Reading a nanobody interface with a CdiI immunity protein

The surface covered by this nanobody is mostly helical, with a cluster of aspartates, patches of small hydrophobic side chains and a pair of arginines. It belongs to a CdiI immunity protein domain-containing protein from Burkholderiales. All structures and binding effects here come from computation, and only experiments could confirm them.

Target sequence: MPTIISKGQQQFPDLAAFIGGWFHQDFDIHGNSLEEVVAAFKAESDAALVAPLVDDIDAFLATGDEGMEERFQDIFRPDIIPTSFRPTTRAFLLAVREALVAGPG

Starting nanobody: EVQLVESGGGLVQPGGSLTLSCAASGFTFSDYRMAWYRQAPGKKRELVAFIKRNGNTLYMDSVKGRFTISRDNAKNSVYLQMNSLRAEDTAVYYCAAYEYGSPEPSWGQGTLVTVSS

A model of the two together, with the target as the first chain:
Amino acid sequence: MPTIISKGQQQFPDLAAFIGGWFHQDFDIHGNSLEEVVAAFKAESDAALVAPLVDDIDAFLATGDEGMEERFQDIFRPDIIPTSFRPTTRAFLLAVREALVAGPG
Amino acid sequence: EVQLVESGGGLVQPGGSLTLSCAASGFTFSDYRMAWYRQAPGKKRELVAFIKRNGNTLYMDSVKGRFTISRDNAKNSVYLQMNSLRAEDTAVYYCAAYEYGSPEPSWGQGTLVTVSS
Repeated sequence: MPTIISKGQQQFPDLAAFIGGWFHQDFDIHGNSLEEVVAAFKAESDAALVAPLVDDIDAFLATGDEGMEERFQDIFRPDIIPTSFRPTTRAFLLAVREALVAGPG
Repeated sequence: EVQLVESGGGLVQPGGSLTLSCAASGFTFSDYRMAWYRQAPGKKRELVAFIKRNGNTLYMDSVKGRFTISRDNAKNSVYLQMNSLRAEDTAVYYCAAYEYGSPEPSWGQGTLVTVSS
């Protein structure tokens, strides 16, 4: 079958890769909490990938709160709904962002 | 501290053009994501255009094809070229700078754009 590439995934490529690769239905392989999953990403990925991911999060959040849950689902088609971790998609993304920018251990 | 100064606003007729500029200081400009927002009377401030550090851009649907955001890292400036202006583009336009360590942008004071006959 031909590969389907959404226009929104082209606008947020690093966020799309992150959500698809680290927050899928087997996410507990990477950790038991949002923070543990992000820590695993940082430990296993090139450090240079963190800043572009934060850029995509900021760009997505900048599109506004209205309809954000639907917009997130349409663009990223995640296996695990962000509200499994936080009350809103915005709160989930802010928590991911905070964990990404936290200093190394 | 981050300082953002917008300029270039004014009165223009429908179908006209304007270029907004935002001069930035107090930070390493090339490390920042930059954006233009606007706020019409009685409405919430909304994103118009966003430009990432690598130059990739994002636009609200209503301005795609009419507005262009750009940055000049050597001049510490971000621009908004607005073409084919419409009455609904009337708003105060704000420059915003997104710092890596903070989820909240820094804001300029705004520049008024009025599109009217």

Residues are numbered sequentially along each chain, not by an antibody scheme. At the start, binder R33 in CDR1 and K52 and R53 in CDR2 form salt bridges with the target's acidic cluster of D55, D56 and D58. Binder L47, F50, L58 and Y98 lie against the same helix. In CDR3, Y100 covers a hydrophobic patch, the backbone hydrogen-bonds to target R97, and E104 pairs with target R90.

Each candidate is compared with the parent sequence, meaning the best design so far. Mutations always refer to the binder.

The first candidate, K52H/Y98R, is predicted to diminish binding sharply. In the parent, K52 forms a salt bridge with target D56 and a hydrogen bond to the backbone of target Q11, while Y98 rests on target D58. The candidate cannot be placed reliably, so its contacts are unknown. A shorter, mostly neutral histidine probably replaces lysine poorly, but either mutation could be responsible, and neither is kept.

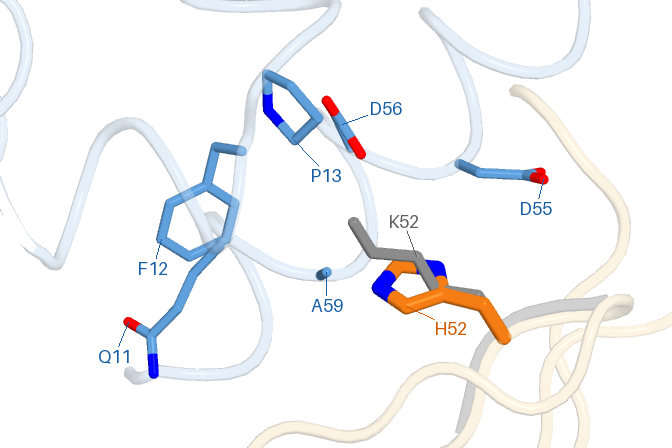
K52H is overlaid on the parent's pose near target Q11 and D56, with the old side chain gray, the new one orange and target residues blue. Each close-up shows one of several predicted models, with close polar atoms joined by dashes; the text goes by what most predictions agree on, which may be fewer bonds.

G101Y is predicted to boost binding. The CDR3 glycine only grazes target R97, whereas the tyrosine settles against target V101. Covering this hydrophobic side chain may help, as may replacing a very flexible residue in the loop. This candidate becomes the parent sequence.

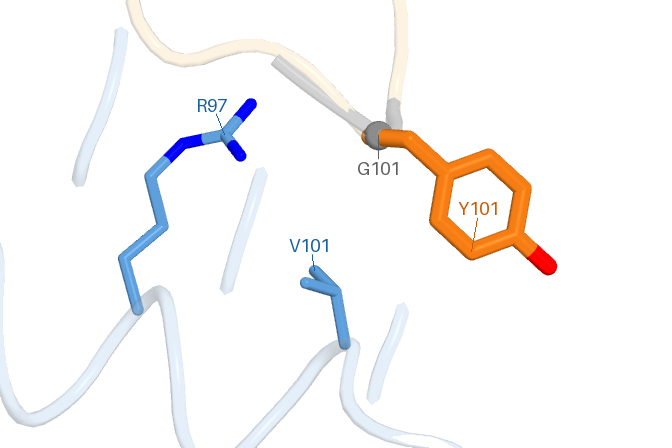
G101Y is shown beside target R97 and V101.

With E99D/S102N, the prediction is a boost in binding, and both mutations are carried forward. Binder residue 99 keeps its backbone hydrogen bond to target R97, while residue 102 loses its own and retains only marginal contact. These contacts do not explain the gain, and it cannot be assigned to either mutation alone.

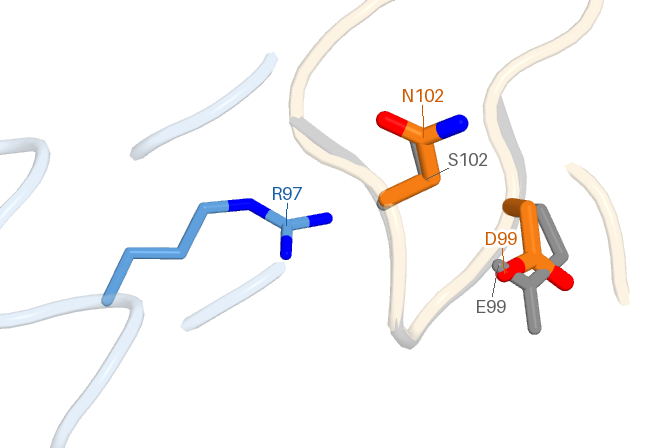
E99D and S102N appear with target R97.

Y101G, a return to glycine, is predicted to diminish binding. The contact with target V101 disappears, leaving a faint touch on target R97. The advantage of tyrosine over glycine therefore persists after the neighboring changes, and the parent keeps Y101.

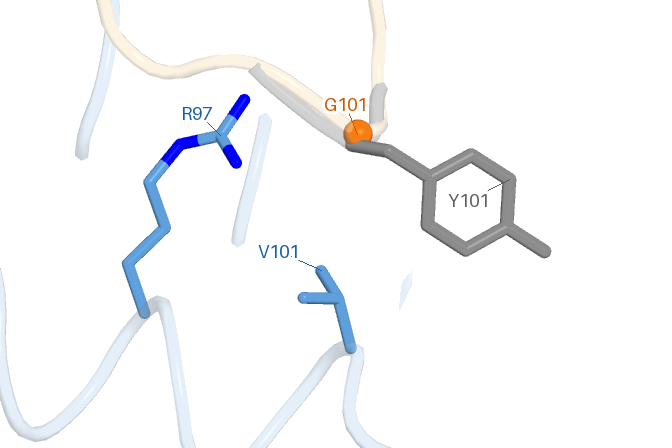
Y101G is drawn near target R97 and V101.

The pair Y98D/Y100L is predicted to diminish binding greatly and is set aside. Binder Y98 normally contacts target D58, and Y100 spans target A51, V54 and V101 while its backbone bonds to target R97. No dependable arrangement emerges for the candidate. An aspartate beside target D58 could be repelled, and leucine may cover the patch less fully than an aromatic ring.

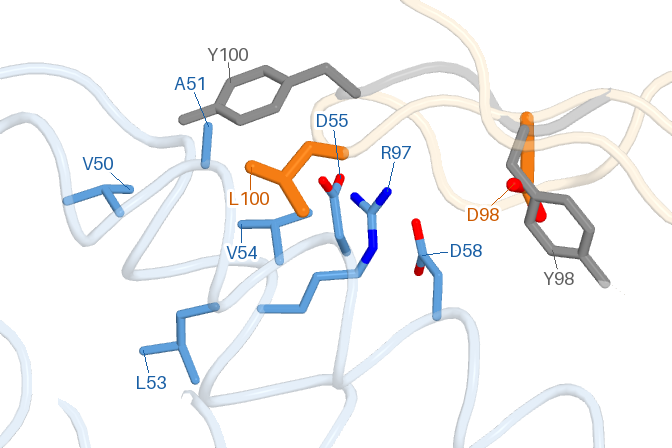
Y98D and Y100L are overlaid on the parent's pose near target A51, V54, D58 and R97.

For F50P/D99E, predicted binding is severely diminished, so the parent stands. Binder F50 lies across target D58, A59 and A62, and D99 bonds to target R97 through its backbone. The candidate's placement is too uncertain to compare. Proline removes the aromatic ring and may distort the nanobody's strand, making it the likelier cause, though this pair does not isolate it.

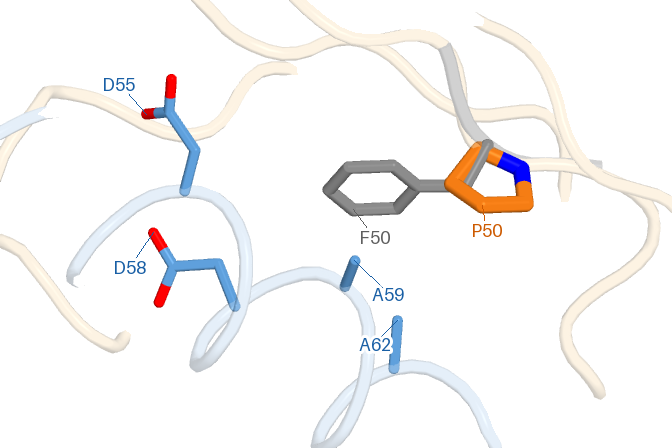
F50P is superimposed on the parent's pose beside target D58, A59 and A62.

L58I is predicted to leave binding essentially unchanged and is not adopted. Leucine touches target F12 and A59 in this parent, while isoleucine touches target Q11 and F12. Binder R53 also stops packing against target D55. The site appears to accept either aliphatic shape.

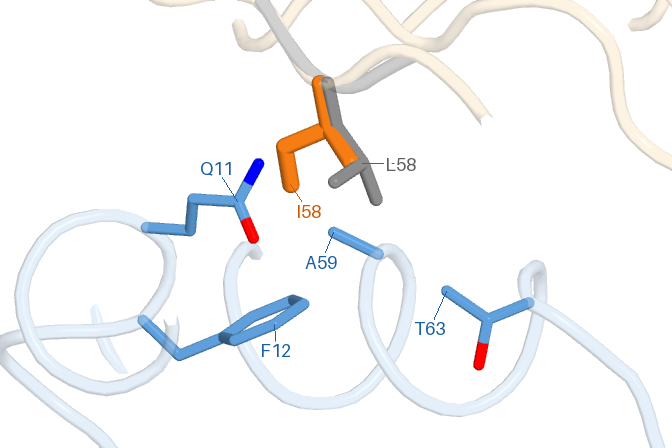
L58I is shown among target Q11, F12 and A59.

Together, F50Y/Y100E are predicted to diminish binding steeply, and both are dropped. Binder Y50 preserves the phenylalanine's contacts with target D58, A59 and A62. Binder E100 keeps the backbone bond to target R97 but gives up target A51, V54 and V101, and binder R53 loses its packing on target D55. Uncovering the hydrophobic patch is a plausible cause, although the added hydroxyl on Y50 could carry its own cost.

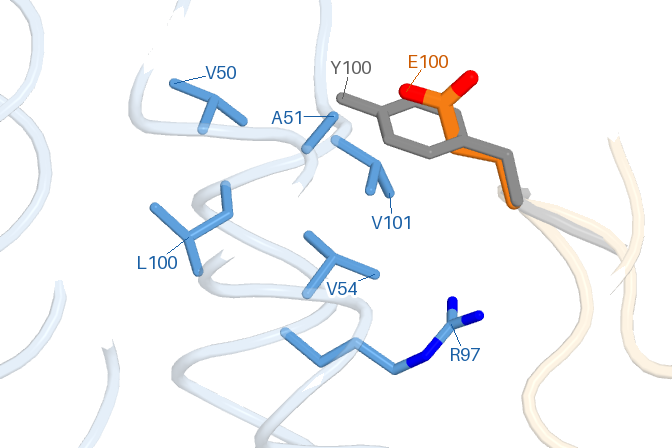
Y100E appears with target A51, V54, R97 and V101.

L58I/Y98R is predicted to diminish binding by a wide margin, leaving the parent in place. The isoleucine again exchanges target A59 for Q11. The arginine touches target A62 as well as the tyrosine's partner D58, and binder R33 gains packing on that aspartate. Because L58I alone is neutral, the loss points to Y98R. The added contacts do not explain it, though a flexible, charged chain may substitute poorly for a rigid ring.

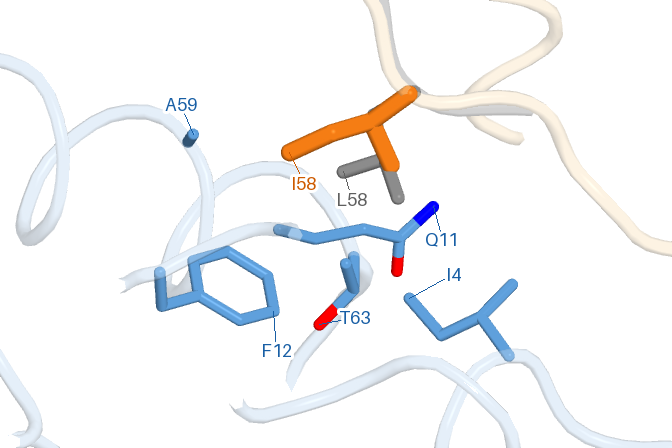
L58I is drawn with target Q11, F12, A59 and T63.

The single mutation R33N is predicted to boost binding, and it enters the parent sequence. Arginine forms salt bridges with target D55 and D58 but also lies near the positive target R97. Asparagine stays against target D55 and hydrogen-bonds to it. Elsewhere, binder M60 meets target T63 and N102 gains a backbone bond to target R97, while binder R53 and P103 lose packing on target D55 and L94, respectively. A compact polar residue may let the interface settle differently, and salt bridges alone are evidently a poor guide.

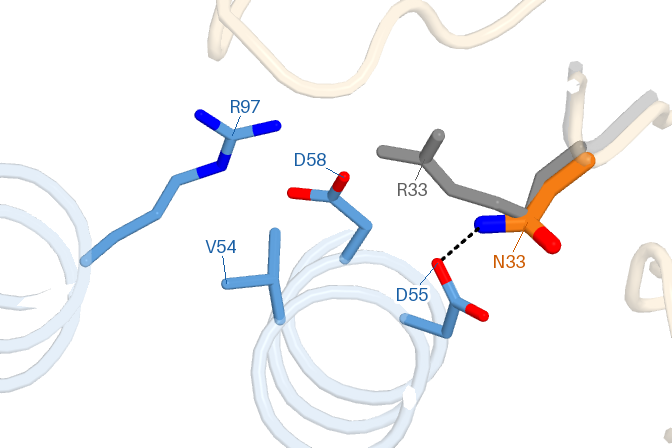
R33N is shown near target D55, D58 and R97.

With N33H/N102D, binding is expected to diminish markedly, and neither mutation is retained. Histidine extends the asparagine's packing and hydrogen bonding from target D55 to D58 as well. Binder D102 loses the backbone bond to target R97, despite its complementary charge. Binder M60 leaves target T63, and P103 regains target L94. The bulkier ring, the lost bond or both could account for the result.

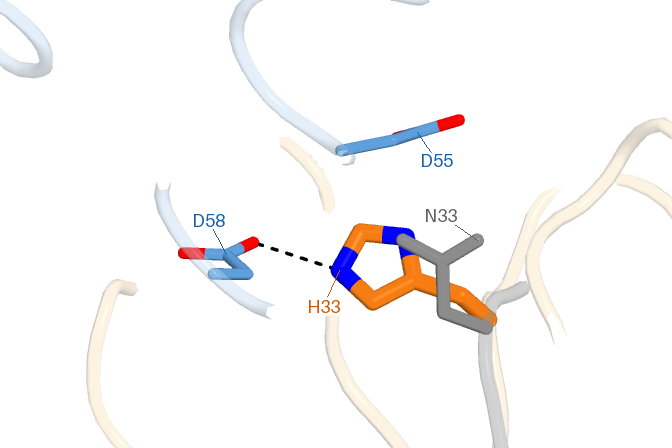
N33H sits beside target D55 and D58.

F50I/Y100V is predicted to diminish binding heavily and is discarded. Binder I50 retains target A59 but loses D58 and A62. Binder V100 retains target V54 and the backbone bond to R97 but loses A51 and V101. Both replacements are hydrophobic, which suggests that size and shape also matter at one or both positions.

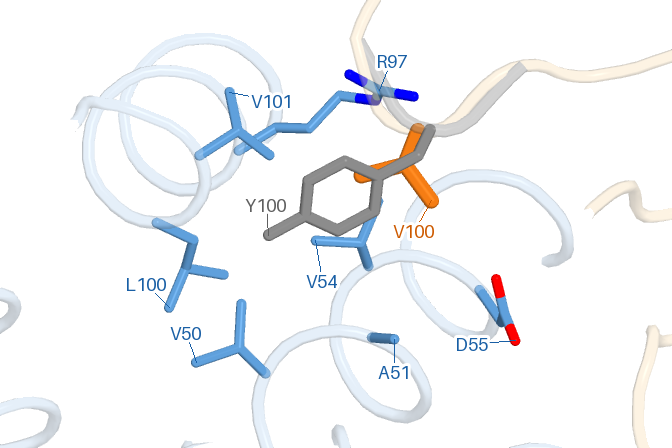
Y100V is drawn among target A51, V54, R97 and V101.

On its own, F50K is predicted to diminish binding drastically, so phenylalanine stays. Its ring covers target D58, A59 and A62, whereas the lysine candidate yields no trustworthy complex. Lysine might seem suited to an acidic helix, but this spot includes two alanines and probably favors a broad nonpolar face.

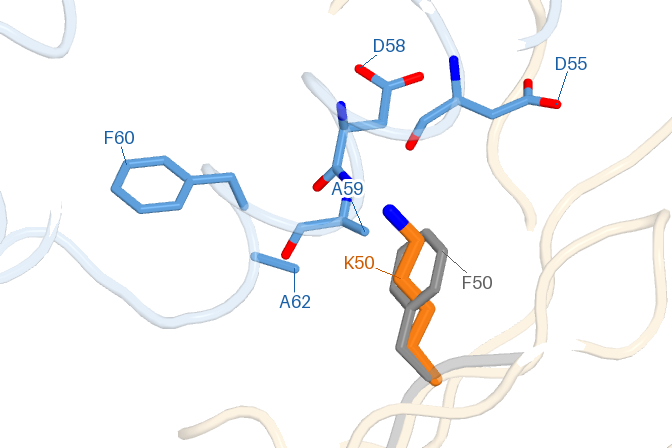
F50K is overlaid on the parent's pose near target D58, A59 and A62.

Predicted binding diminishes with N102P, and the parent keeps asparagine. The backbone hydrogen bond to target R97 gives way to a glancing contact. Binder Y100 also slips off target A51, although P103 gains target L94. Proline restricts the backbone and may bend CDR3 away from its preferred fit.

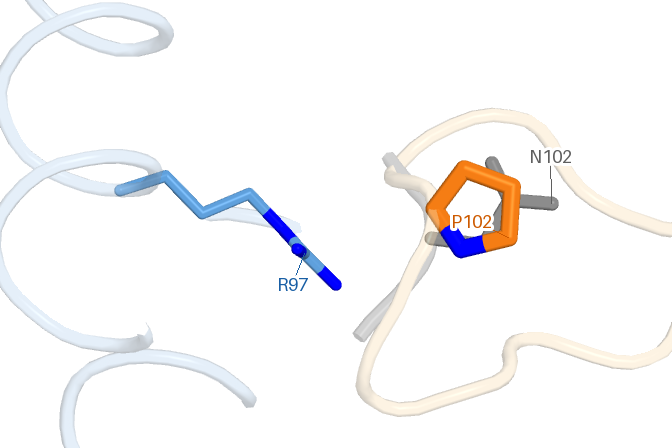
N102P appears next to target R97.

Y101E makes little difference to predicted binding and is not taken up. In the current parent, the tyrosine only brushes target R97 and V101, and glutamate does the same. Thus tyrosine's earlier advantage over glycine may owe more to reduced loop flexibility than to the aromatic ring itself.

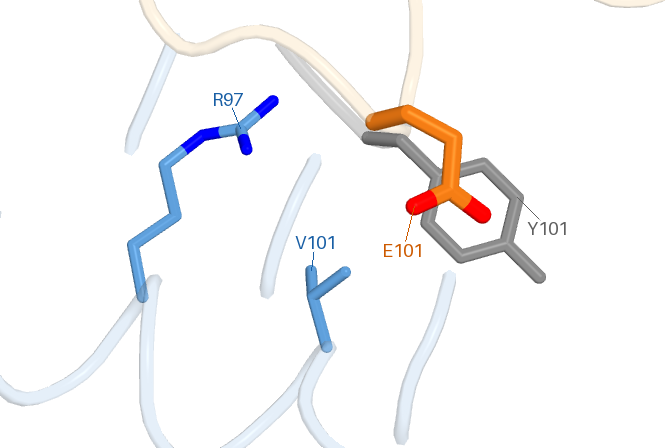
Y101E is shown with target R97 and V101.

For L58V/D99E, binding is predicted to hold roughly level, and the parent is retained. Valine keeps the leucine's contacts with target Q11 and F12 but not A59. Glutamate preserves the bond to target R97, as is reasonable for an interaction made by the backbone. This tolerance supports proline as the main problem in F50P/D99E.

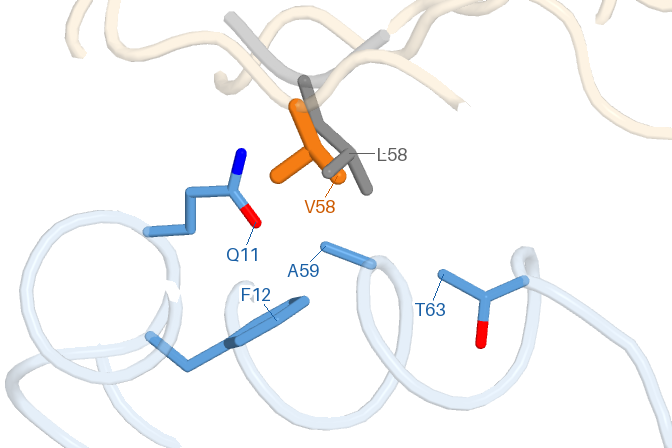
L58V is drawn beside target Q11, F12 and A59.

N33K is predicted to leave binding about where it is, so asparagine remains. Lysine replaces the hydrogen bond to target D55 with salt bridges to D55 and D58, lying against both and close to target R97. Binder R53 gains packing on target D55, binder Y100 reaches target V50, and binder Y101 adds a backbone bond to target R97. Since lysine is tolerated, removal of positive charge is unlikely to explain the R33N gain by itself. Arginine's bulk or geometry may matter more.

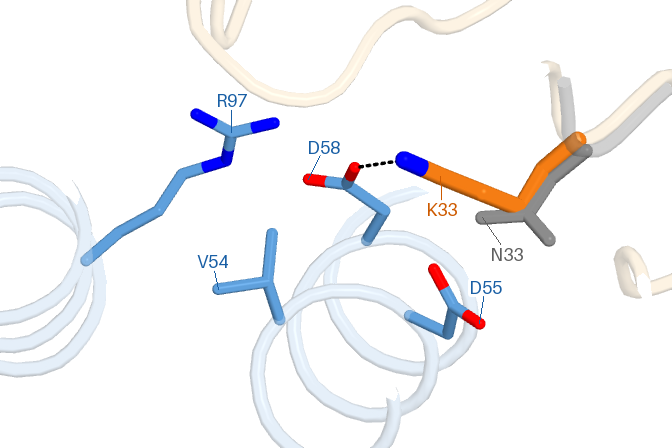
N33K appears among target D55, D58 and R97.

The best design overall carries R33N/E99D/G101Y/S102N. Together these mutations are predicted to boost binding greatly over the start, and the interface is modelled with confidence.

Final nanobody: EVQLVESGGGLVQPGGSLTLSCAASGFTFSDYNMAWYRQAPGKKRELVAFIKRNGNTLYMDSVKGRFTISRDNAKNSVYLQMNSLRAEDTAVYYCAAYDYYNPEPSWGQGTLVTVSS

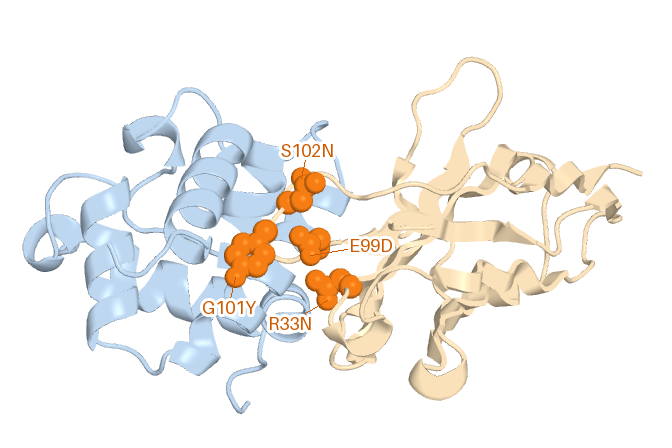
The whole final complex shows the target in pale blue and the binder in pale orange, with side chains that differ from the start as orange spheres.

For this target, the predictions favor an aromatic core on the binder: F50 over target D58, A59 and A62, Y98 against target D58, and Y100 across target A51, V54 and V101. The evidence is most direct for F50, while Y100 changes only alongside other mutations. Around this core, the best design retains K52 and R53 opposite the target's aspartates and E104 opposite target R90, though their individual contributions are untested. Binder position 33 does better with asparagine than with arginine, and lysine serves about as well as asparagine.

The predictions also favor a CDR3 backbone that can hydrogen-bond to target R97, with aspartate or glutamate at binder position 99, tyrosine or glutamate at 101, and asparagine at 102. Binder position 58 accepts leucine, isoleucine or valine. The changes to avoid are shrinking the core aromatics or replacing them with charged residues, placing glycine at 101, and introducing proline at 50 or 102.